# Changing a nanobody against an RcnB family protein

Our target is an RcnB family protein: MEPPRGIEQRPREFDRGYFAHNFQAHRGYRIGPWRAPPGYAYRRWHYGEFLPRAYWGPEFVLADFWLFGLDIPPVGYEWVRYGPDALLIDLRSGEVVQSVYDNFL

Our starting nanobody, numbered sequentially like the target: QVQLQESGGGLVQAGGSLRLSCAASGRTFGIKSMAWFRQTPGKEREFVAAIRWSGGKLLYADSVKGRLTISRGNAKNTVSLQMNVLKPDDTAVYYCAAQRKYGGVYSIYWGQGTQVTVSS

Structure prediction before any mutation:
């Protein structure tokens, strides 16, 4: 018996092991074009790396993250789109704390 | 606190149509988007369609494009899901969901779900 979920009022708690992963998405979501900043080539970013400032401006923030199987970010973090990937970014530093590769088509 | 109430589910023959509705009540200020998800027993909840309040942007799962249409309902803070050319694979509990953003805090609210059954 699977009851419906009620209210999700708090972000899912991330343990340290969970943050230390780069996940491969099980499916891709088609959400429209992505416009890369000038001068950069695609690469996969790993947790612990620092994303250049040009890539985590407000235009890249995934406000709709919850539709695409991405957890509610903790305070101070946001999901950004990077080409086909979703990256969870520490907004104080640009640190990638989790990656989900190939989440977008 | 936001309450979501789905309606319009039922039994329908393959190829038929249904229209689901969802009304949000309570602290609805700050709702930024509303969406439909669906779930069959033993599987993860699946995204179906969403509408962003600002600008009215629509998003659909590839599996439902061209058959299911999300729109704003007639009443304030209401969304509808028009379901056409239904297939047995569309059988699921359909959940309404809303994202509320206020003061930089995200909250996701879920309805109780409405059953849609498509017979072959």
């Amino acid at each position: 018996m699977e009851p419906p979920r009620g209210i999700e009022q708090r972000p899912r708690e991330f343990d340290r092991g969970y943050f230390a992963h780069n996940f491969q998405a099980h499916r891709g979501y088609r959400i429209g074009p992505w416009r890369a900043p000038p001068g950069y080539a695609y690469r996969r970013w790993h947790y612990g790396e620092f994303l250049p400032r040009a890539y985590w401006g407000p235009e890249f923030v995934l406000a709709d993250f919850w539709l695409f199987g991405l957890d509610i970010p903790p305070v101070g973090y946001e999901w950004v789109r990077y080409g086909p990937d979703a990256l969870l970014i520490d907004l104080r530093s640009g640190e990638v704390v989790q990656s989900v590769y190939d989440n977008f088509l | 606190q936001v309450q979501l109430q789905e309606s319009g589910g039922g039994l329908v023959q393959a190829g038929g149509s249904l229209r689901l509705s969802c009304a949000a009540s309570g602290r609805t200020f700050g709702i930024k988007s509303m969406a439909w998800f669906r779930q069959t027993p033993g599987k993860e909840r699946e995204f179906v369609a969403a509408i962003r309040w600002s600008g009215g942007k629509l998003l659909y799962a590839d599996s439902v494009k061209g058959r299911l249409t999300i729109s704003r309902g007639n009443a304030k803070n209401t969304v509808s899901l028009q379901m056409n050319v239904l297939k047995p694979d569309d059988t699921a509990v359909y959940y309404c969901a809303a994202q509320r953003k206020y003061g930089g805090v995200y909250s996701i609210y879920w309805g109780q779900g409405t059953q849609v059954t498509v017979s072959s």

Nobody has measured binding here; every structure and outcome we discuss is a computer prediction.

## 1. K57I

We begin in CDR2 with K57I, replacing a lysine that only grazes target I31. Predicted binding is essentially unchanged, so the starting design remains the running best. The isoleucine finds no lasting partner, suggesting that this position contributes little. Elsewhere, binder Q39 gains a hydrogen bond to the backbone of target M1, while binder Y95 leaves target P4.

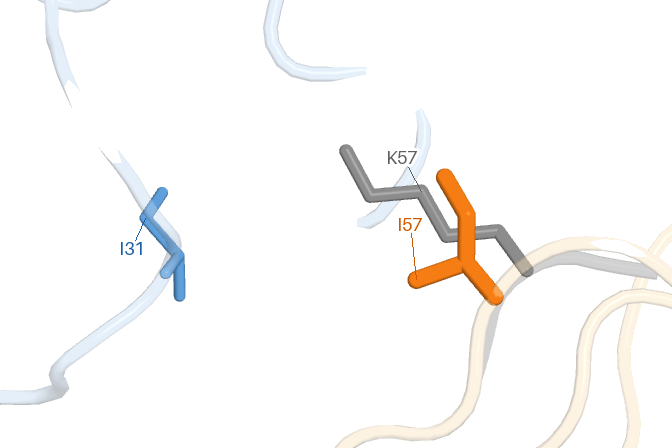
K57I beside target I31, with the old side chain in gray, the new one in orange and target residues in blue. Throughout, dashed lines are the polar contacts of just the one model drawn; only those that persist from model to model count as bonds in the text.

## 2. R52F/L59E

Staying in CDR2, we try R52F/L59E. Binder R52 forms a salt bridge with target D64, and binder L59 rests against target I31 and F68. This mutant is a far poorer predicted binder, with no reliable placement on the target. Phenylalanine cannot keep the salt bridge, and glutamate brings charge to a hydrophobic patch; either could be responsible.

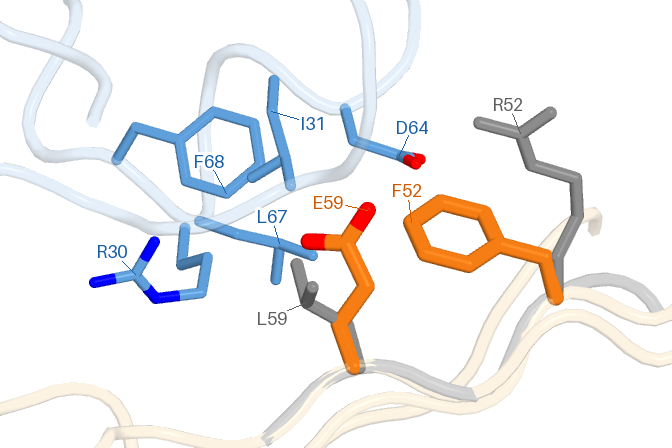
R52F/L59E overlaid on the earlier pose, with target R30, I31, D64, L67 and F68.

## 3. Y106K/Y109R

Y106K/Y109R takes us to CDR3. Binder Y106 lies against target F65, I72, P73 and E78, and hydrogen-bonds to that glutamate; binder Y109 touches target I7. Predicted binding is sharply reduced, and no convincing complex emerges. Flexible, charged side chains probably substitute poorly for rings on these largely nonpolar surfaces, though we cannot separate the two changes.

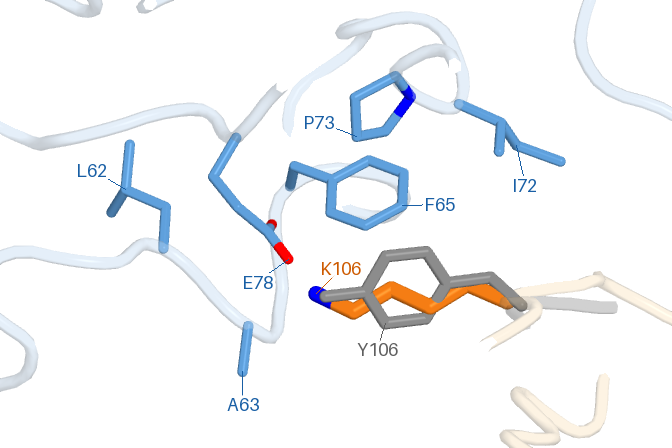
Y106K overlaid on the earlier pose, with target L62, A63, F65, I72, P73 and E78.

## 4. V105D

Now consider V105D, at a CDR3 valine with no stable contact to the target. The change is expected to enhance affinity greatly, and we carry it forward in the running best. The aspartate forms a salt bridge with target R12, and another appears between binder framework D62 and target R30. The likely lesson is that an idle position can become useful when its charge complements a nearby target residue.

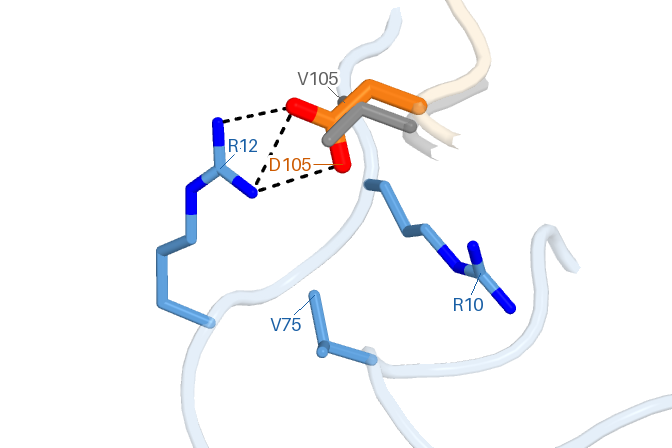
V105D with target R10, R12 and V75.

## 5. A35I/I108N

In A35I/I108N, both original residues touch target W66. A35 belongs to CDR1; I108, in CDR3, also contacts target I72 and shares a backbone hydrogen bond with target E8. The pair is predicted to destabilize the complex severely, leaving its arrangement uncertain. Isoleucine may crowd the tryptophan, while asparagine may be too polar for the hydrophobic surface it inherits.

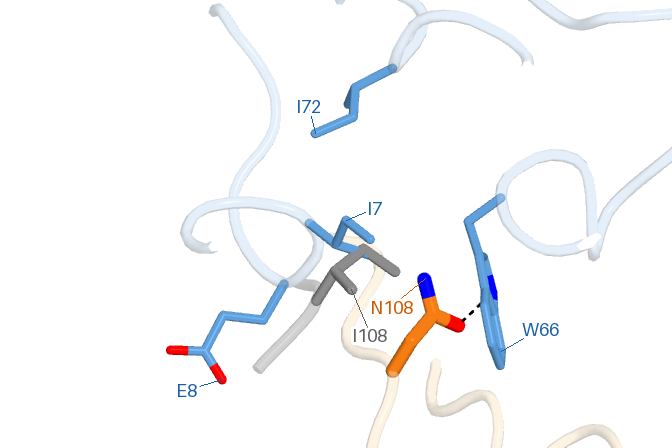
I108N with target I7, E8, W66 and I72.

## 6. R52H/Q99K

R52H/Q99K changes the CDR2 arginine paired with target D64, along with a CDR3 glutamine that leans on target W66 and hydrogen-bonds to the backbone of target A63. Predicted binding is much reduced, and we have no trustworthy structure to inspect. Histidine, shorter and mostly neutral, probably gives up the salt bridge, and lysine may bury a charge beside the tryptophan.

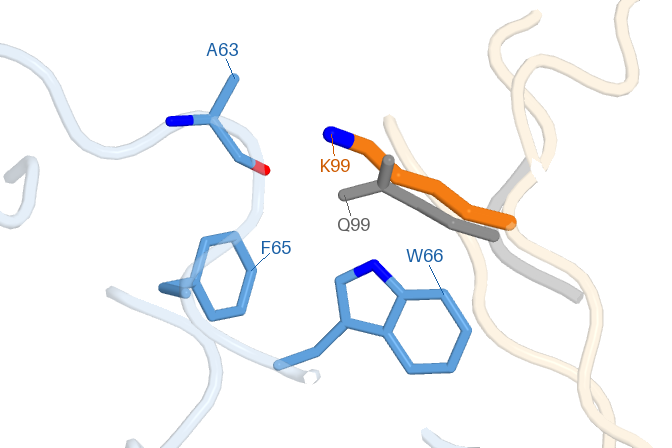
Q99K overlaid on the earlier pose, with target A63, F65 and W66.

## 7. Y106H

With Y106H we exchange one CDR3 ring for another. In the running best, the tyrosine contacts target R10, F65, I72, P73 and E78, hydrogen-bonding to the glutamate and, backbone to backbone, to the arginine. We get a far poorer predicted binder that cannot be placed with confidence. This lone change shows that the position matters: histidine probably covers less of the hydrophobic surface and falls short of target E78.

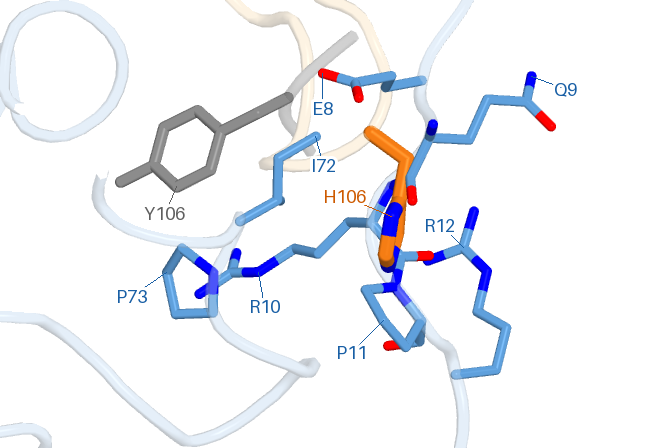
Y106H overlaid on the earlier pose, with target E8, Q9, R10, P11, R12, I72 and P73.

## 8. G104Y

G104Y adds a ring to a CDR3 glycine whose backbone hydrogen-bonds to target R10. Predicted binding is about the same, and we keep the glycine. The tyrosine preserves that bond and adds no contact, as we might expect where the main chain does the work.

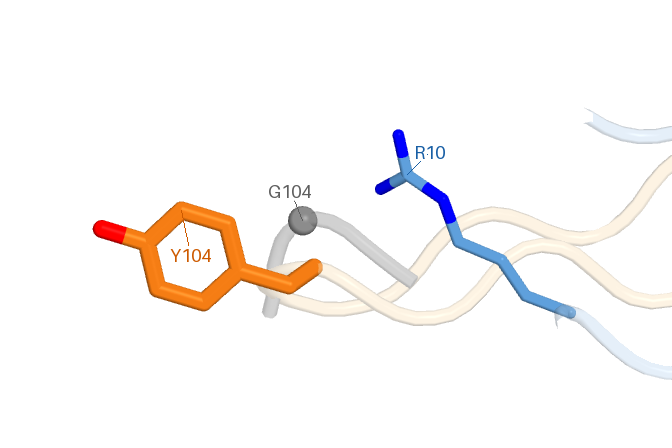
G104Y with target R10.

## 9. I108R/Y109I

Further along CDR3 comes I108R/Y109I. Binder I108 sits against target W66 and I72 and pairs with the backbone of target E8, while binder Y109 meets target I7. These changes are expected to reduce affinity substantially, and no dependable binding geometry results. A long, charged arginine on a hydrophobic patch is a plausible cause, but losing the neighboring ring could also contribute.

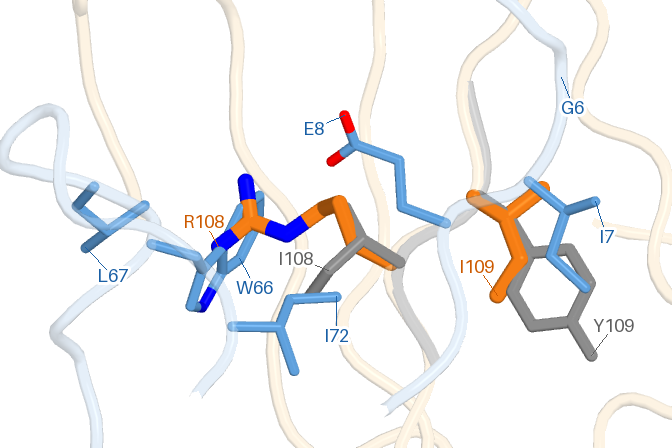
I108R/Y109I overlaid on the earlier pose, with target G6, I7, E8, W66, L67 and I72.

## 10. Y106W/Y109K

Y106W/Y109K revisits two CDR3 tyrosines, the first nestled among target R10, F65, I72, P73 and E78, the second against target I7. Predicted binding is greatly reduced, and the nanobody shifts.

The tryptophan still touches target R10, F65 and P73, but loses I72, E78 and the tyrosine's hydrogen bonds. The lysine lies against target G6 and I7. Binder D62 and G104 lose their bonds to target R30 and R10, respectively, and binder W110 stops packing against target G6. Perhaps the larger ring displaces the loop, although the lysine may share the blame.

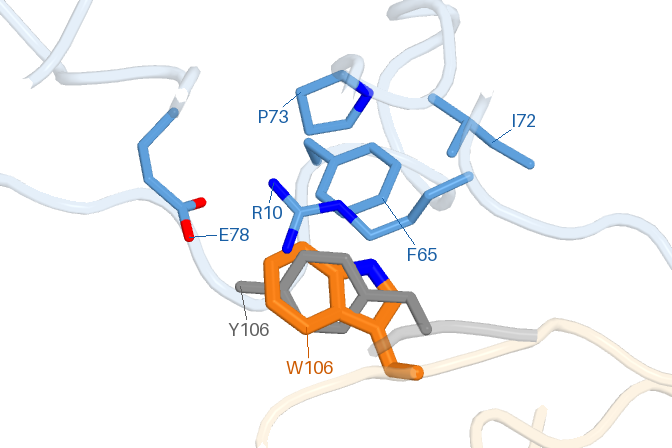
Y106W with target R10, F65, I72, P73 and E78.

## 11. I108V

I108V removes one carbon from the CDR3 side chain that spans target W66 and I72. This mutant is a poorer predicted binder. Valine keeps the backbone bond to target E8 and the contact with target W66, but no longer reaches target I72. So length seems to matter here as well as hydrophobicity.

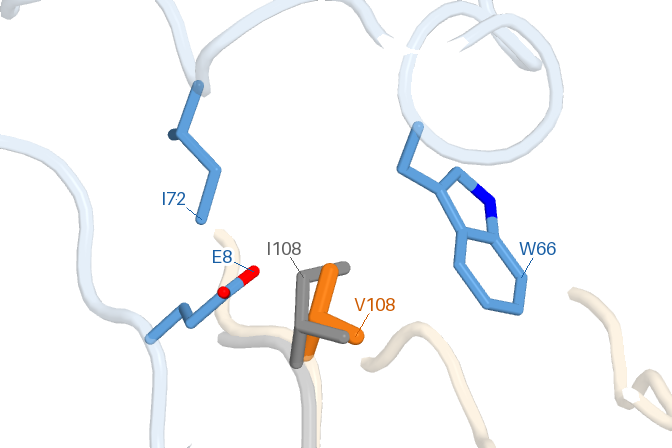
I108V with target E8, W66 and I72.

## 12. G30S/Q99L

Next is G30S/Q99L. G30, in CDR1, has no persistent target contact; Q99, in CDR3, touches target W66 and bonds to the backbone of target A63. Predicted binding is improved, and both changes join V105D in the running best.

Leucine gives up the hydrogen bond but stays against target W66, which gains a hydrogen bond from binder S33. A nonpolar neighbor may suit the tryptophan better. Binder S30 has no lasting partner, yet it could influence the shape of CDR1, so we cannot credit either change alone.

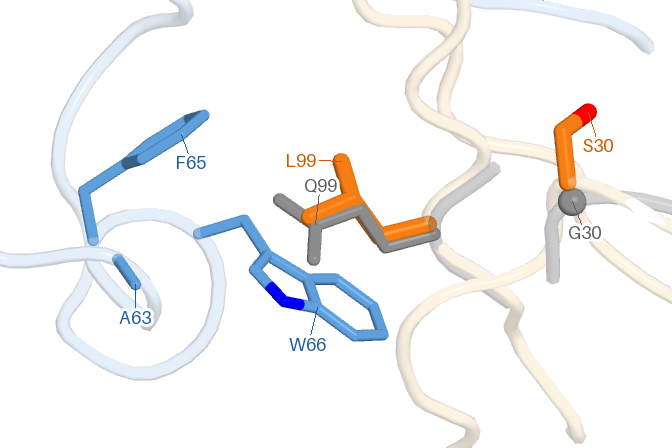
G30S/Q99L with target A63, F65 and W66.

## 13. A98Y/L99M

A98Y/L99M alters adjacent CDR3 residues: the alanine just brushes target W66, and the leucine rests on it. The pair is predicted to destabilize the complex strongly, with no clear docking arrangement. There may be no room for tyrosine, or flexible methionine may fit less snugly than leucine.

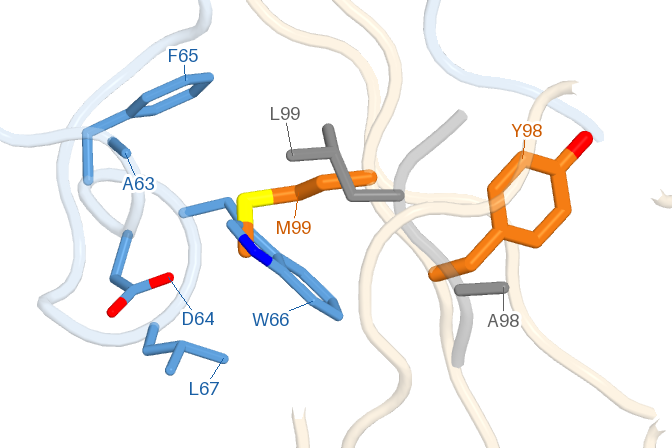
A98Y/L99M overlaid on the earlier pose, with target A63, D64, F65, W66 and L67.

## 14. S33A/Y106A

S33A/Y106A shortens the CDR1 serine that hydrogen-bonds to target W66 and the CDR3 tyrosine lodged among target R10, F65, I72, P73 and E78. The result is a much poorer predicted binder whose position is unresolved. Removing the ring could be enough, given Y106H, but the serine's lost hydroxyl may matter too.

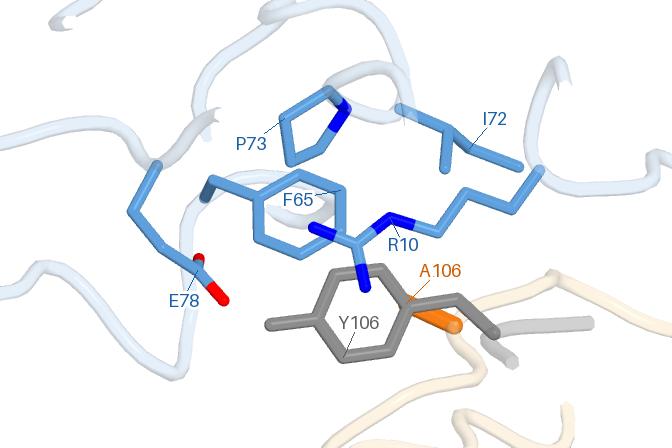
Y106A overlaid on the earlier pose, with target R10, F65, I72, P73 and E78.

## 15. S33D

S33D changes only that CDR1 serine, the hydrogen-bond partner of target W66. It is expected to reduce affinity sharply, and the modelled complex is too uncertain to give us contacts. Aspartate can accept a hydrogen bond, but its charge may be costly to bury beside the tryptophan, or be repelled by nearby target D64.

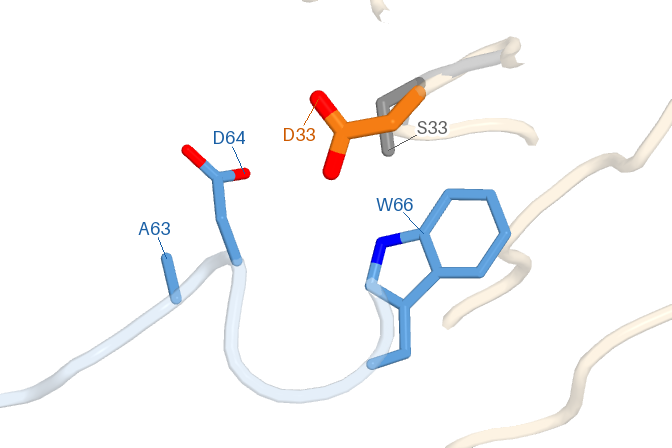
S33D overlaid on the earlier pose, with target A63, D64 and W66.

## 16. A35L/L99I

A35L/L99I enlarges a CDR1 residue and moves the branch point of a CDR3 residue, both in contact with target W66. Predicted binding is heavily reduced, with no credible placement. As with A35I, we can suspect crowding at binder position 35, though neither change there is tested alone and isoleucine at 99 may also fit badly.

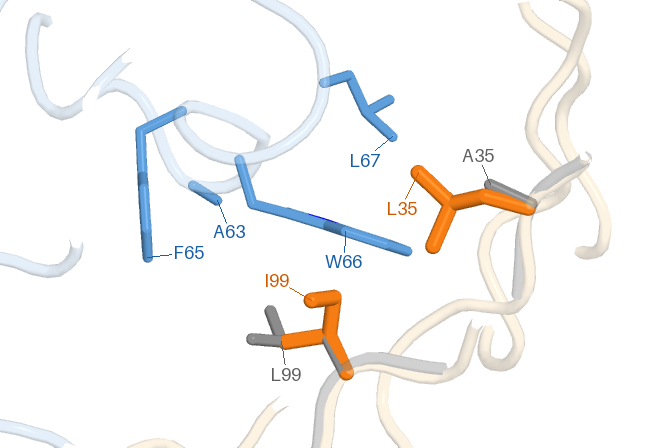
A35L/L99I overlaid on the earlier pose, with target A63, F65, W66 and L67.

## What the predictions favor

Our overall best, a far better predicted binder than the start, carries G30S/Q99L/V105D: QVQLQESGGGLVQAGGSLRLSCAASGRTFSIKSMAWFRQTPGKEREFVAAIRWSGGKLLYADSVKGRLTISRGNAKNTVSLQMNVLKPDDTAVYYCAALRKYGGDYSIYWGQGTQVTVSS

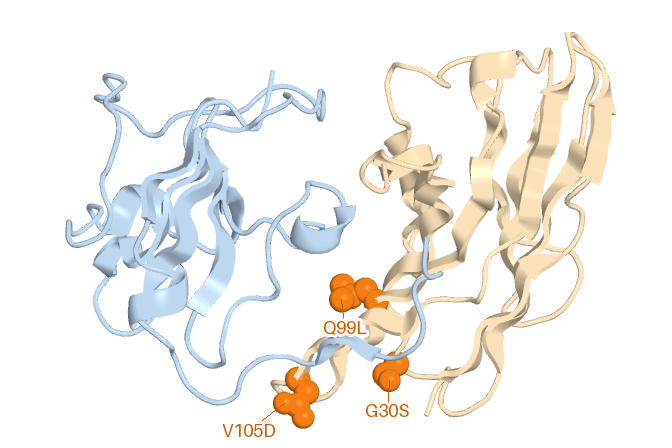
The whole final complex, with the target in pale blue, the binder in pale orange and side chains that differ from the start as orange spheres.

So what does this target want? The predictions favor a close-fitting, nonpolar surface around target W66 and L67. Binder A35, F37, A97 and L99 surround the tryptophan, with small, neutral S33 supplying a hydrogen bond. Binder F37, F47 and A50 meet the leucine, and binder L59 covers target I31 and F68.

In CDR3, they favor tyrosine at 106, for both its ring and its hydroxyl, and isoleucine at 108, long enough to reach target I72. Binder Y109 covers target I7, while the backbones of binder Y106, I108 and W110 pair with target R10, E8 and G6. Around this core, they favor complementary charges: binder R52 with target D64, binder D62 with target R30, and binder D105 with target R12.

They argue against replacing binder Y106, shortening I108 or putting a negative charge at 33. Less certainly, since those changes come in pairs, they also argue against losing binder R52, adding bulk at 35 or 98, and placing charged side chains against the target's hydrophobic patches.